# Nanobody replacements at the interface with a DUF1653 domain-containing protein

Target, a DUF1653 domain-containing protein: MNKIPNGIYEHYKGKQYEVLGIVHHSETVEPLVLYKALYEIPQFGKDSLWVRPLKIFTENVMVNGKETPRFKFVRKK

Starting nanobody (VHH): QVKLEESGGGLVQAGGSLRLSCAASGSTEGLGFEGWFRQAPGKEREFVADILVRGGRTYYADSVKGRFTIYRDNYKNTVYLQMNSLKPEDTAVYYCNALPGEDLRLYWGQGTQVTVSS

Structure prediction before any mutation:
């Protein structure tokens, strides 16, 4: 199942992002989460767009000894 | 958290060379790129060069192309800026920065002064 809801997600380090959808790498067909940074990154400007493999985006990571979602769904937009 | 420490700045005569270093420590897995900005007195911070950690692609500001070379030692988690043919207008505080792919949070070093005299 390669679906997650669109909307606002919070990274475990605290920053928030808007997930816009799932895209696929045209050569490998790998599903990638398309998401937008909700803050300015100087080299990339405001509202920069990024991709992360769906598997990595949705996995848990260890934070201070606890399994924590890498990105936690917060709300729909 | 990523901590960046610059070194290698100093006073050099025009036409000379310096090599800046930026050592990254802390949570450095997943760095996307590292780079250099500089800020002369009374001016805004400007882009100098960066390098993608994966693949090693480099990008340079037009004002430094052909004179500066950025490269990385992945083993040491250190990025270098080799500055050749230095000009007085290269005088500035040079800041390294890094963008971990993990959270896209840009980290900055404290800066190292480069002064180019005629």
């Amino acid at each position: 199942m390669n679906k997650i809801p669109n909307g606002i997600y919070e990274h475990y380090k605290g920053k928030q992002y808007e997930v816009l959808g799932i895209v696929h790498h045209s050569e490998t067909v790998e599903p990638l989460v398309l998401y937008k940074a909700l803050y300015e990154i100087p080299q990339f400007g405001k509202d920069s767009l990024w991709v992360r493999p769906l598997k990595i985006f949705t996995e848990n990571v260890m934070v201070n000894g606890k399994e924590t979602p890498r990105f936690k769904f917060v709300r729909k937009k | 958290q990523v901590k960046l420490e610059e070194s290698g700045g100093g006073l050099v005569q025009a036409g000379g060379s310096l090599r800046l270093s930026c050592a990254a420590s802390g949570s450095t897995e997943g760095l996307g790129f590292e780079g250099w900005f500089r800020q002369a007195p009374g001016k805004e911070r400007e882009f100098v060069a960066d390098i993608l950690v994966r693949g090693g692609r480099t990008y340079y500001a037009d004002s430094v192309k052909g004179r500066f070379t950025i490269y990385r030692d992945n083993y040491k988690n250190t990025v270098y800026l080799q500055m050749n043919s230095l000009k007085p207008e290269d005088t500035a505080v040079y800041y390294c920065n890094a963008l971990p792919g993990e959270d896209l949070r840009l980290y900055w070093g404290q800066g190292t002064q480069v002064t180019v005299s005629s």

## The site

The site comprised the target's strand residues His11, Lys15, Tyr17, Tyr35, Trp50, Arg52 and Phe71, and its loop residues Tyr12, Lys13, Tyr39, Ile41, Pro42, Gln43, Phe44 and Arg70. The starting nanobody met it mainly through CDR3. Numbering is sequential along each chain and follows no antibody scheme, and every replacement was made in the binder. All structures and effects on binding were computed, and none was measured.

## CDR3 near target Lys13, and CDR1

The first mutant had aspartate in place of Pro100, a CDR3 residue with no steady target contact. The predicted interface was more stable than that of the starting design, and the replacement was kept. Asp100 formed a salt bridge with target Lys13, which probably explained the gain, although binder Arg105 also came near the like charge of target Lys15.

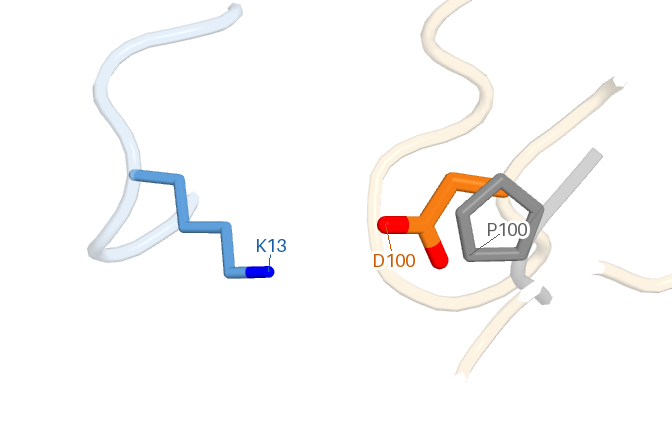
Aspartate (orange) in place of Pro100 (gray), with target Lys13 (blue). Here and below, any dashes link polar atoms that lie close in one sampled model; the discussion ignores those that don't recur across predictions.

The binder was next altered by leucine in place of Phe33, which lay against target Gln43 and Phe44. Its modelled grip tightened, and this mutant became the best design so far. Leu33 touched the same residues, and binder Arg105 gained a hydrogen bond to the target's Lys13 backbone. The smaller nonpolar side chain may have fitted the loop more comfortably.

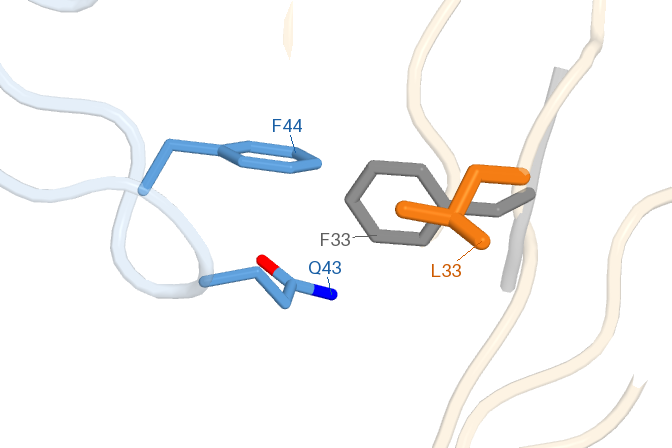
Leucine in place of Phe33, with target Gln43 and Phe44.

Methionine was tried in place of Glu34, a CDR1 residue without lasting contact with the target. The mutant was expected to bind about as avidly as the best design so far and was not adopted. Met34 made no steady contact either, which probably explained the indifference.

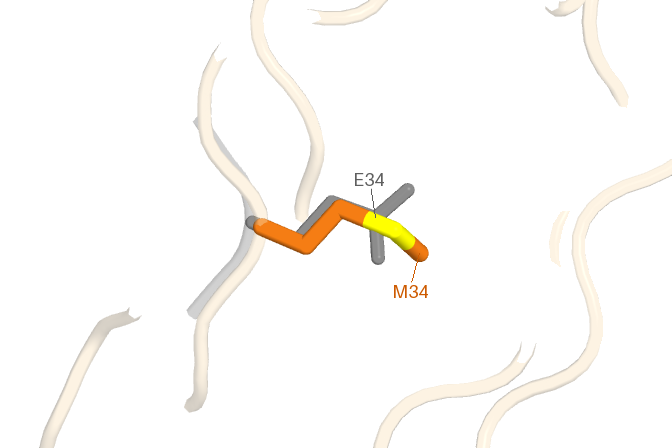
Methionine in place of Glu34, with no target residue near enough to be drawn.

## The centre of CDR3

One mutant combined tyrosine in place of Leu99 with glycine in place of Asp103. Leu99 had rested on target Ile41 and Trp50, while Asp103 had touched target His11 and Lys13 and hydrogen-bonded through its backbone to Tyr17 and Tyr39. Predicted affinity fell sharply. The complex could not be modelled with confidence, and the loss could not be assigned to either replacement.

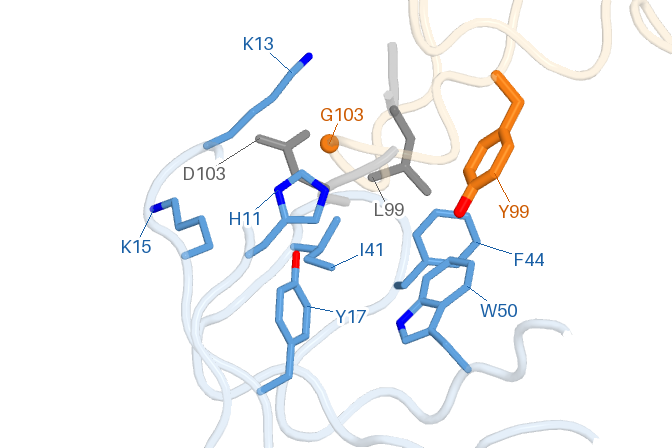
Tyrosine in place of Leu99 and glycine in place of Asp103, with target residues including His11, Lys13, Ile41 and Trp50.

Tyrosine was placed at Gly101, whose backbone hydrogen-bonded to target Arg52. Here the replacement lowered predicted binding. The bond survived and the ring added no contact, so the contacts did not explain the loss. The loop may have needed glycine's conformational freedom.

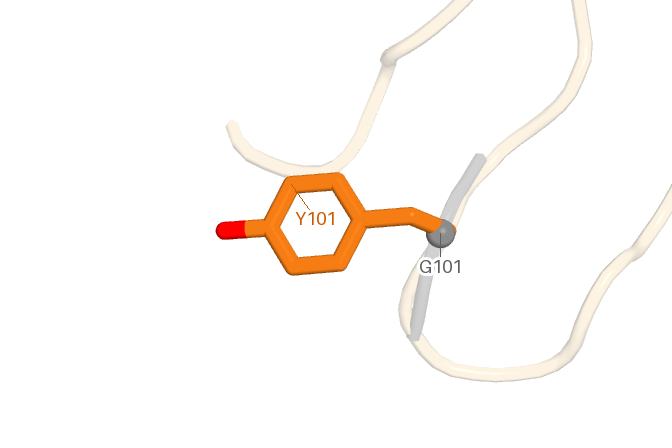
Tyrosine in place of Gly101, with no target residue near enough to be drawn.

Another mutant had only tyrosine in place of Asp103, the residue lying against target His11 and Lys13. The modelled interface was far less stable. Tyr103 retained the backbone bonds and also reached target Lys15, but binder Arg105 lost its bond to Lys13. A bulky, neutral ring probably suited this basic patch less well than a short carboxylate.

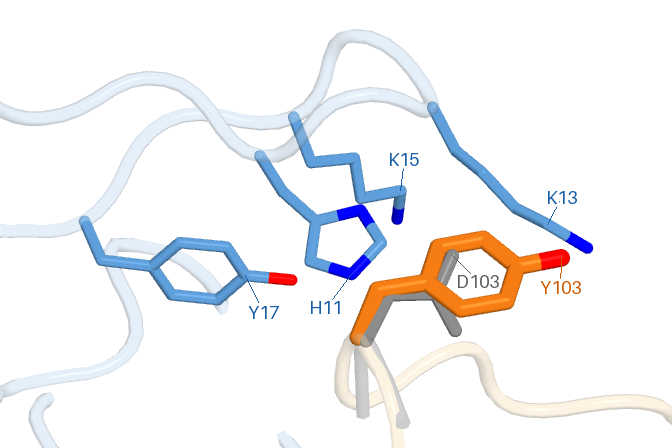
Tyrosine in place of Asp103, with target His11, Lys13, Lys15 and Tyr17.

The same contacts were probed with glutamine in place of Asp103. The predicted grip loosened greatly, and no reliable binding geometry emerged. Polarity alone seemed insufficient, since glutamine is polar but longer and uncharged.

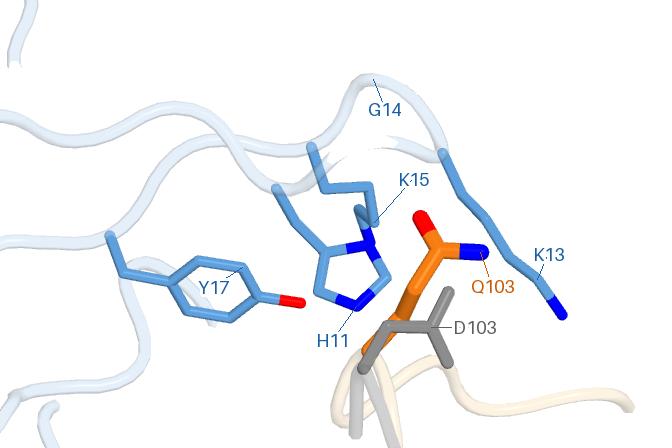
Glutamine in place of Asp103, with target His11, Lys13, Gly14, Lys15 and Tyr17.

Valine was tried in place of Leu99, which sat against target Ile41 and Trp50. This mutant was expected to bind less avidly than the best design so far. Val99 only grazed Ile41 and Gln43, although binder Leu104 and Leu106 gained contact with Ile41. Valine was probably too short to fill the same hydrophobic space.

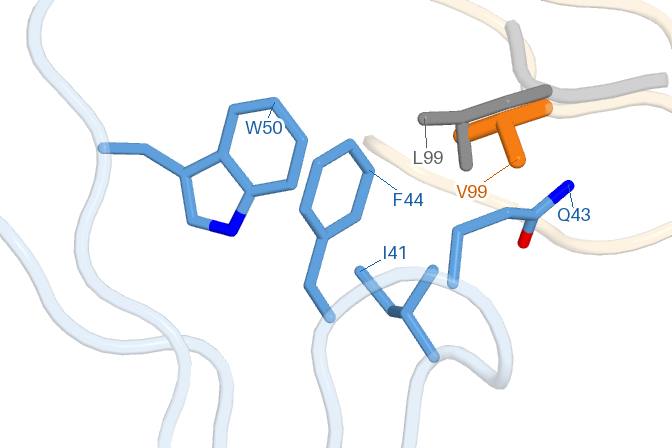
Valine in place of Leu99, with target Ile41, Gln43, Phe44 and Trp50.

Glycine was then put in place of Glu102. The glutamate had formed salt bridges with target Arg52 and Arg70, hydrogen-bonded to His11 and lain against His11 and Tyr12. Computed affinity fell steeply. Only the backbone bonds to His11 and Arg52 remained, suggesting that the acidic side chain was a principal anchor.

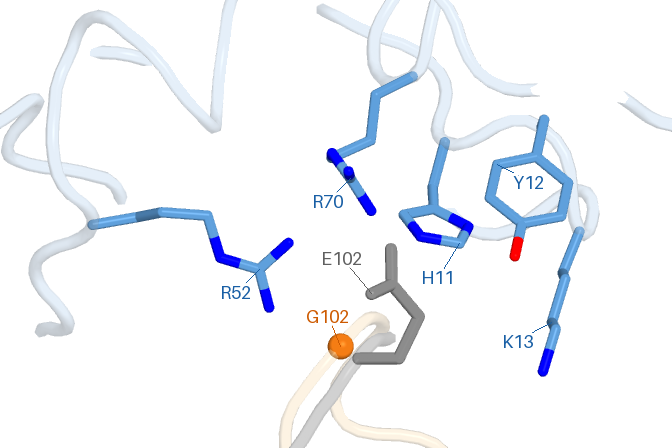
Glycine in place of Glu102, with target His11, Tyr12, Lys13, Arg52 and Arg70.

## Around target Gln43 and the lysines

One mutant paired asparagine in place of Asp50 with glutamate in place of Arg105. Asp50, in CDR2, had brushed target Gln43, while Arg105 had bonded to the Lys13 backbone and lain against Lys15. Here predicted binding held about steady, and the pair was not kept. Asn50 still only brushed Gln43, and Glu105 formed a salt bridge with Lys15 but lacked the bond to Lys13. These effects may have cancelled, though the replacements were not tested separately.

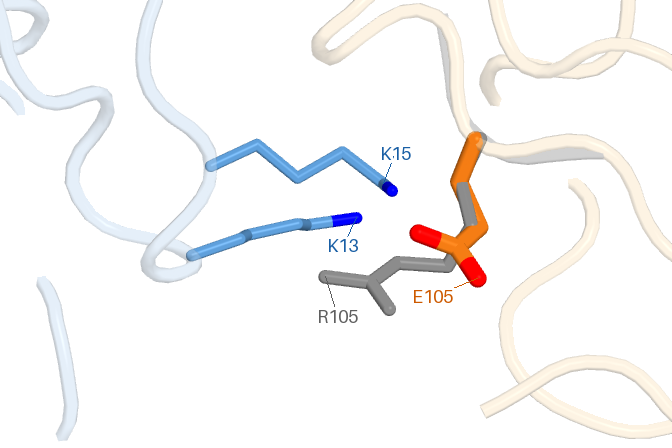
Glutamate in place of Arg105, with target Lys13 and Lys15.

Tyrosine in place of Asn97 was combined with asparagine in place of Asp100. The old residues had made a hydrogen bond to target Gln43 and a salt bridge to target Lys13, respectively. The computed interface was much less stable. Tyr97 still bonded to Gln43, but Asn100 scarcely reached Lys13, and binder Leu33 and Leu99 lost contact with Gln43 and Ile41, respectively. Both the missing charge and the added bulk could have contributed.

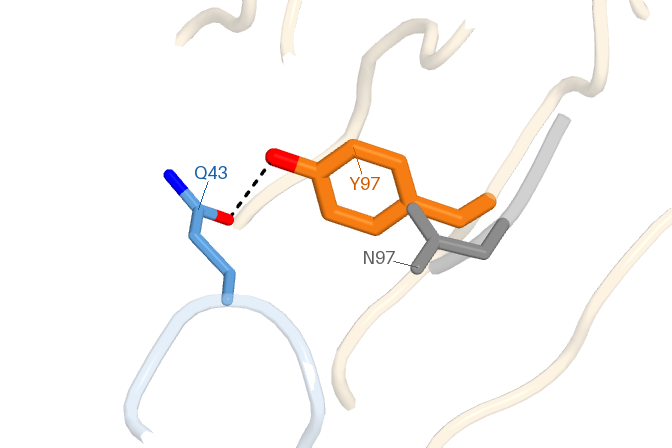
Tyrosine in place of Asn97, with target Gln43.

The binder was also altered by arginine in place of Asp103, beside target His11 and Lys13. Its modelled grip was greatly loosened, and the complex had no dependable arrangement. A long cation was probably repelled by the nearby lysines, consistent with a preference for a short acid here.

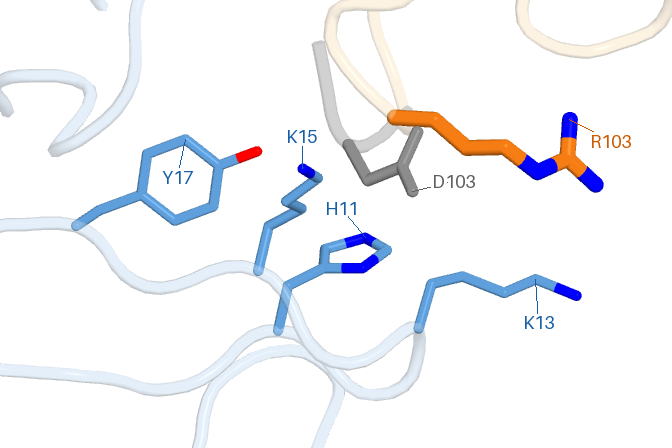
Arginine in place of Asp103, with target His11, Lys13, Lys15 and Tyr17.

Arginine was tried in place of Leu33, which touched target Gln43 and Phe44. The mutant was predicted to bind less avidly than the best design so far. Arg33 hydrogen-bonded to Gln43 but left Phe44. Binder Leu106 gained contact with target Ile41, whereas binder Phe37, Leu99 and Arg105 lost contacts with Pro42, Ile41 and Lys13, respectively. The new bond apparently did not repay the disturbed packing.

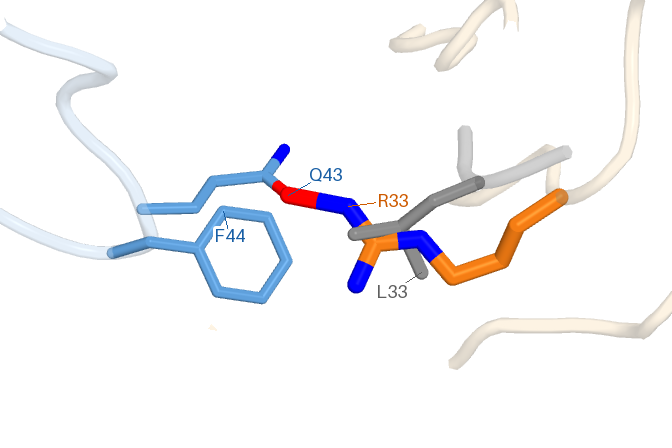
Arginine in place of Leu33, with target Gln43 and Phe44.

## Around target Ile41, Pro42 and Trp50

Glutamine was put in place of Leu99, the partner of target Ile41 and Trp50. Predicted affinity dropped markedly, and the binder could not be placed with confidence. A polar amide of roughly leucine's size probably suited this nonpolar surface poorly.

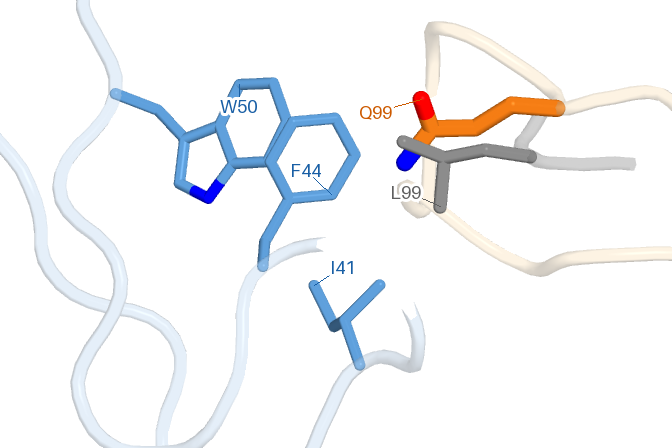
Glutamine in place of Leu99, with target Ile41, Phe44 and Trp50.

Another mutant had phenylalanine in place of Leu104, which nestled against target Tyr17, Tyr35 and Trp50 and bonded through its backbone to Tyr39. Here the replacement greatly lowered computed binding. Phe104 kept those side-chain contacts and added Ile41, but lost the backbone bond. Binder Leu99 and Leu106 gained contacts, while Leu33 and Phe37 came away from the target's Pro42–Phe44 segment. The larger ring may have shifted the binder out of position.

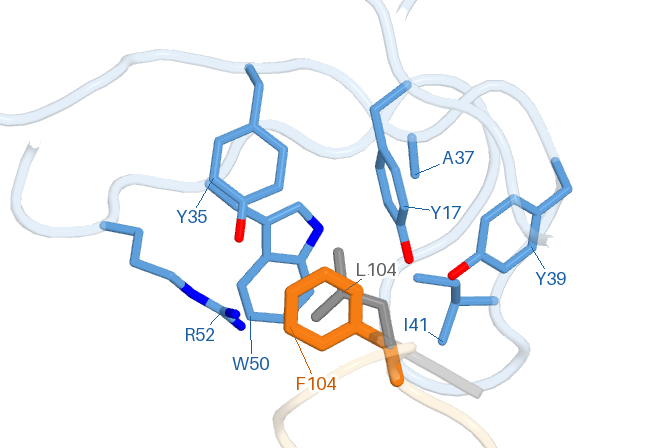
Phenylalanine in place of Leu104, with target residues including Tyr17, Tyr35, Tyr39, Ile41 and Trp50.

Isoleucine in place of Leu31 was paired with alanine in place of Leu106. Leu31 had no steady target contact, and Leu106 rested on target Pro42. The predicted interface was more stable, and both replacements were carried forward. Ile31 remained without contact and Ala106 still touched Pro42, while binder Leu99 gained target Phe44 and binder Leu104 gained Ile41. The smaller residue may have let CDR3 settle closer, but neither replacement was isolated.

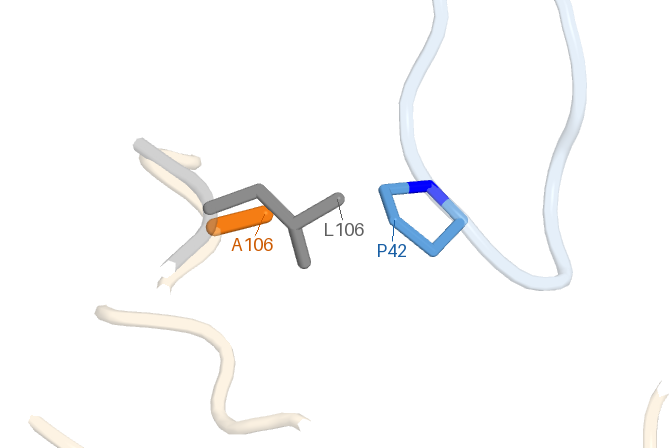
Alanine in place of Leu106, with target Pro42.

## Polar contacts with target Lys13 and Gln43

The binder was altered by asparagine alone in place of Asp100, which in this design only grazed target Lys13. The modelled grip loosened, and aspartate was retained. Asn100 grazed Lys13 too, so direct contacts did not explain the loss. Longer-range attraction between the acid and the lysine may have mattered.

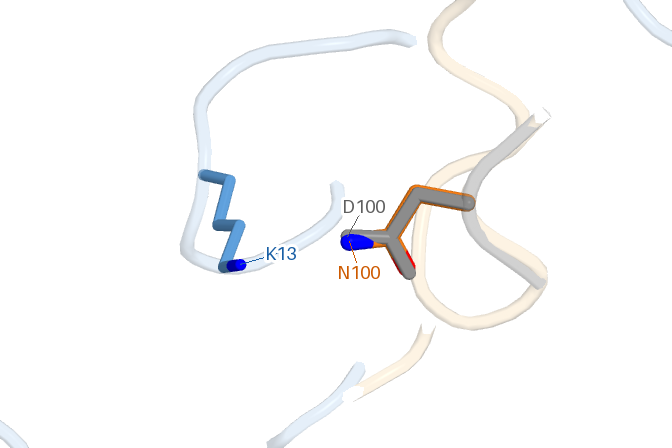
Asparagine in place of Asp100, with target Lys13.

Serine was tried in place of Asp50, which by then hydrogen-bonded to target Gln43. The mutant was expected to bind more avidly than the best design so far and replaced it. Ser50 kept the bond, leaving no obvious explanation in the contacts. A small neutral hydroxyl may have been easier to bury than a carboxylate.

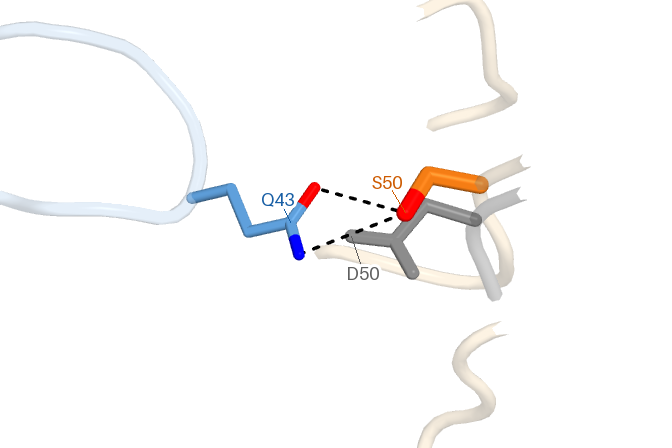
Serine in place of Asp50, with target Gln43.

## The complex and the target's preferences

The best design overall carried Ile31, Leu33, Ser50, Asp100 and Ala106. It was predicted to bind far better than the starting nanobody, and its interface was modelled with confidence.

Final nanobody: QVKLEESGGGLVQAGGSLRLSCAASGSTEGIGLEGWFRQAPGKEREFVASILVRGGRTYYADSVKGRFTIYRDNYKNTVYLQMNSLKPEDTAVYYCNALDGEDLRAYWGQGTQVTVSS

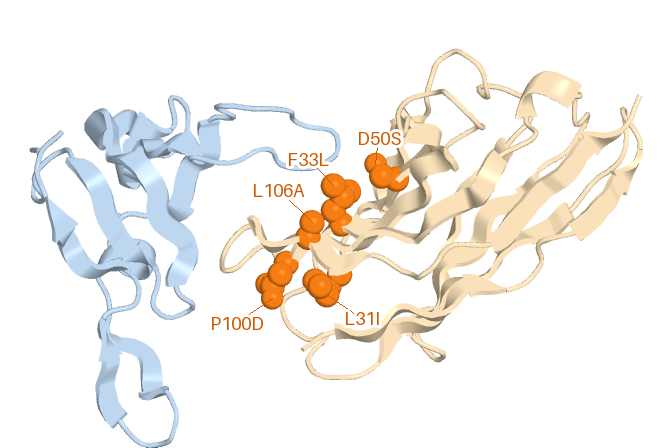
The whole final complex, with the target in pale blue, the binder in pale orange and side chains that differ from the start as orange spheres.

The predictions favored an acidic CDR3 against the target's basic face: binder Glu102 for target Arg52 and Arg70, Asp103 beside His11 and Lys13, and Asp100 near Lys13. Glycine was preferred to tyrosine at binder position 101, within a stretch whose backbone bonded to target His11, Tyr17, Tyr39 and Arg52.

On the nonpolar side, they favored leucine at binder positions 99 and 104, around target Ile41 and Trp50, and at 33, against Phe44. Serine at 50 suited target Gln43, and alanine at 106, tested only alongside Ile31, sufficed for Pro42.

The predictions argued against removing the CDR3 acids, enlarging residues 101, 103 or 104, shortening Leu99 or making it polar, and placing arginine at 33. An added salt bridge or hydrogen bond did not by itself ensure better predicted binding.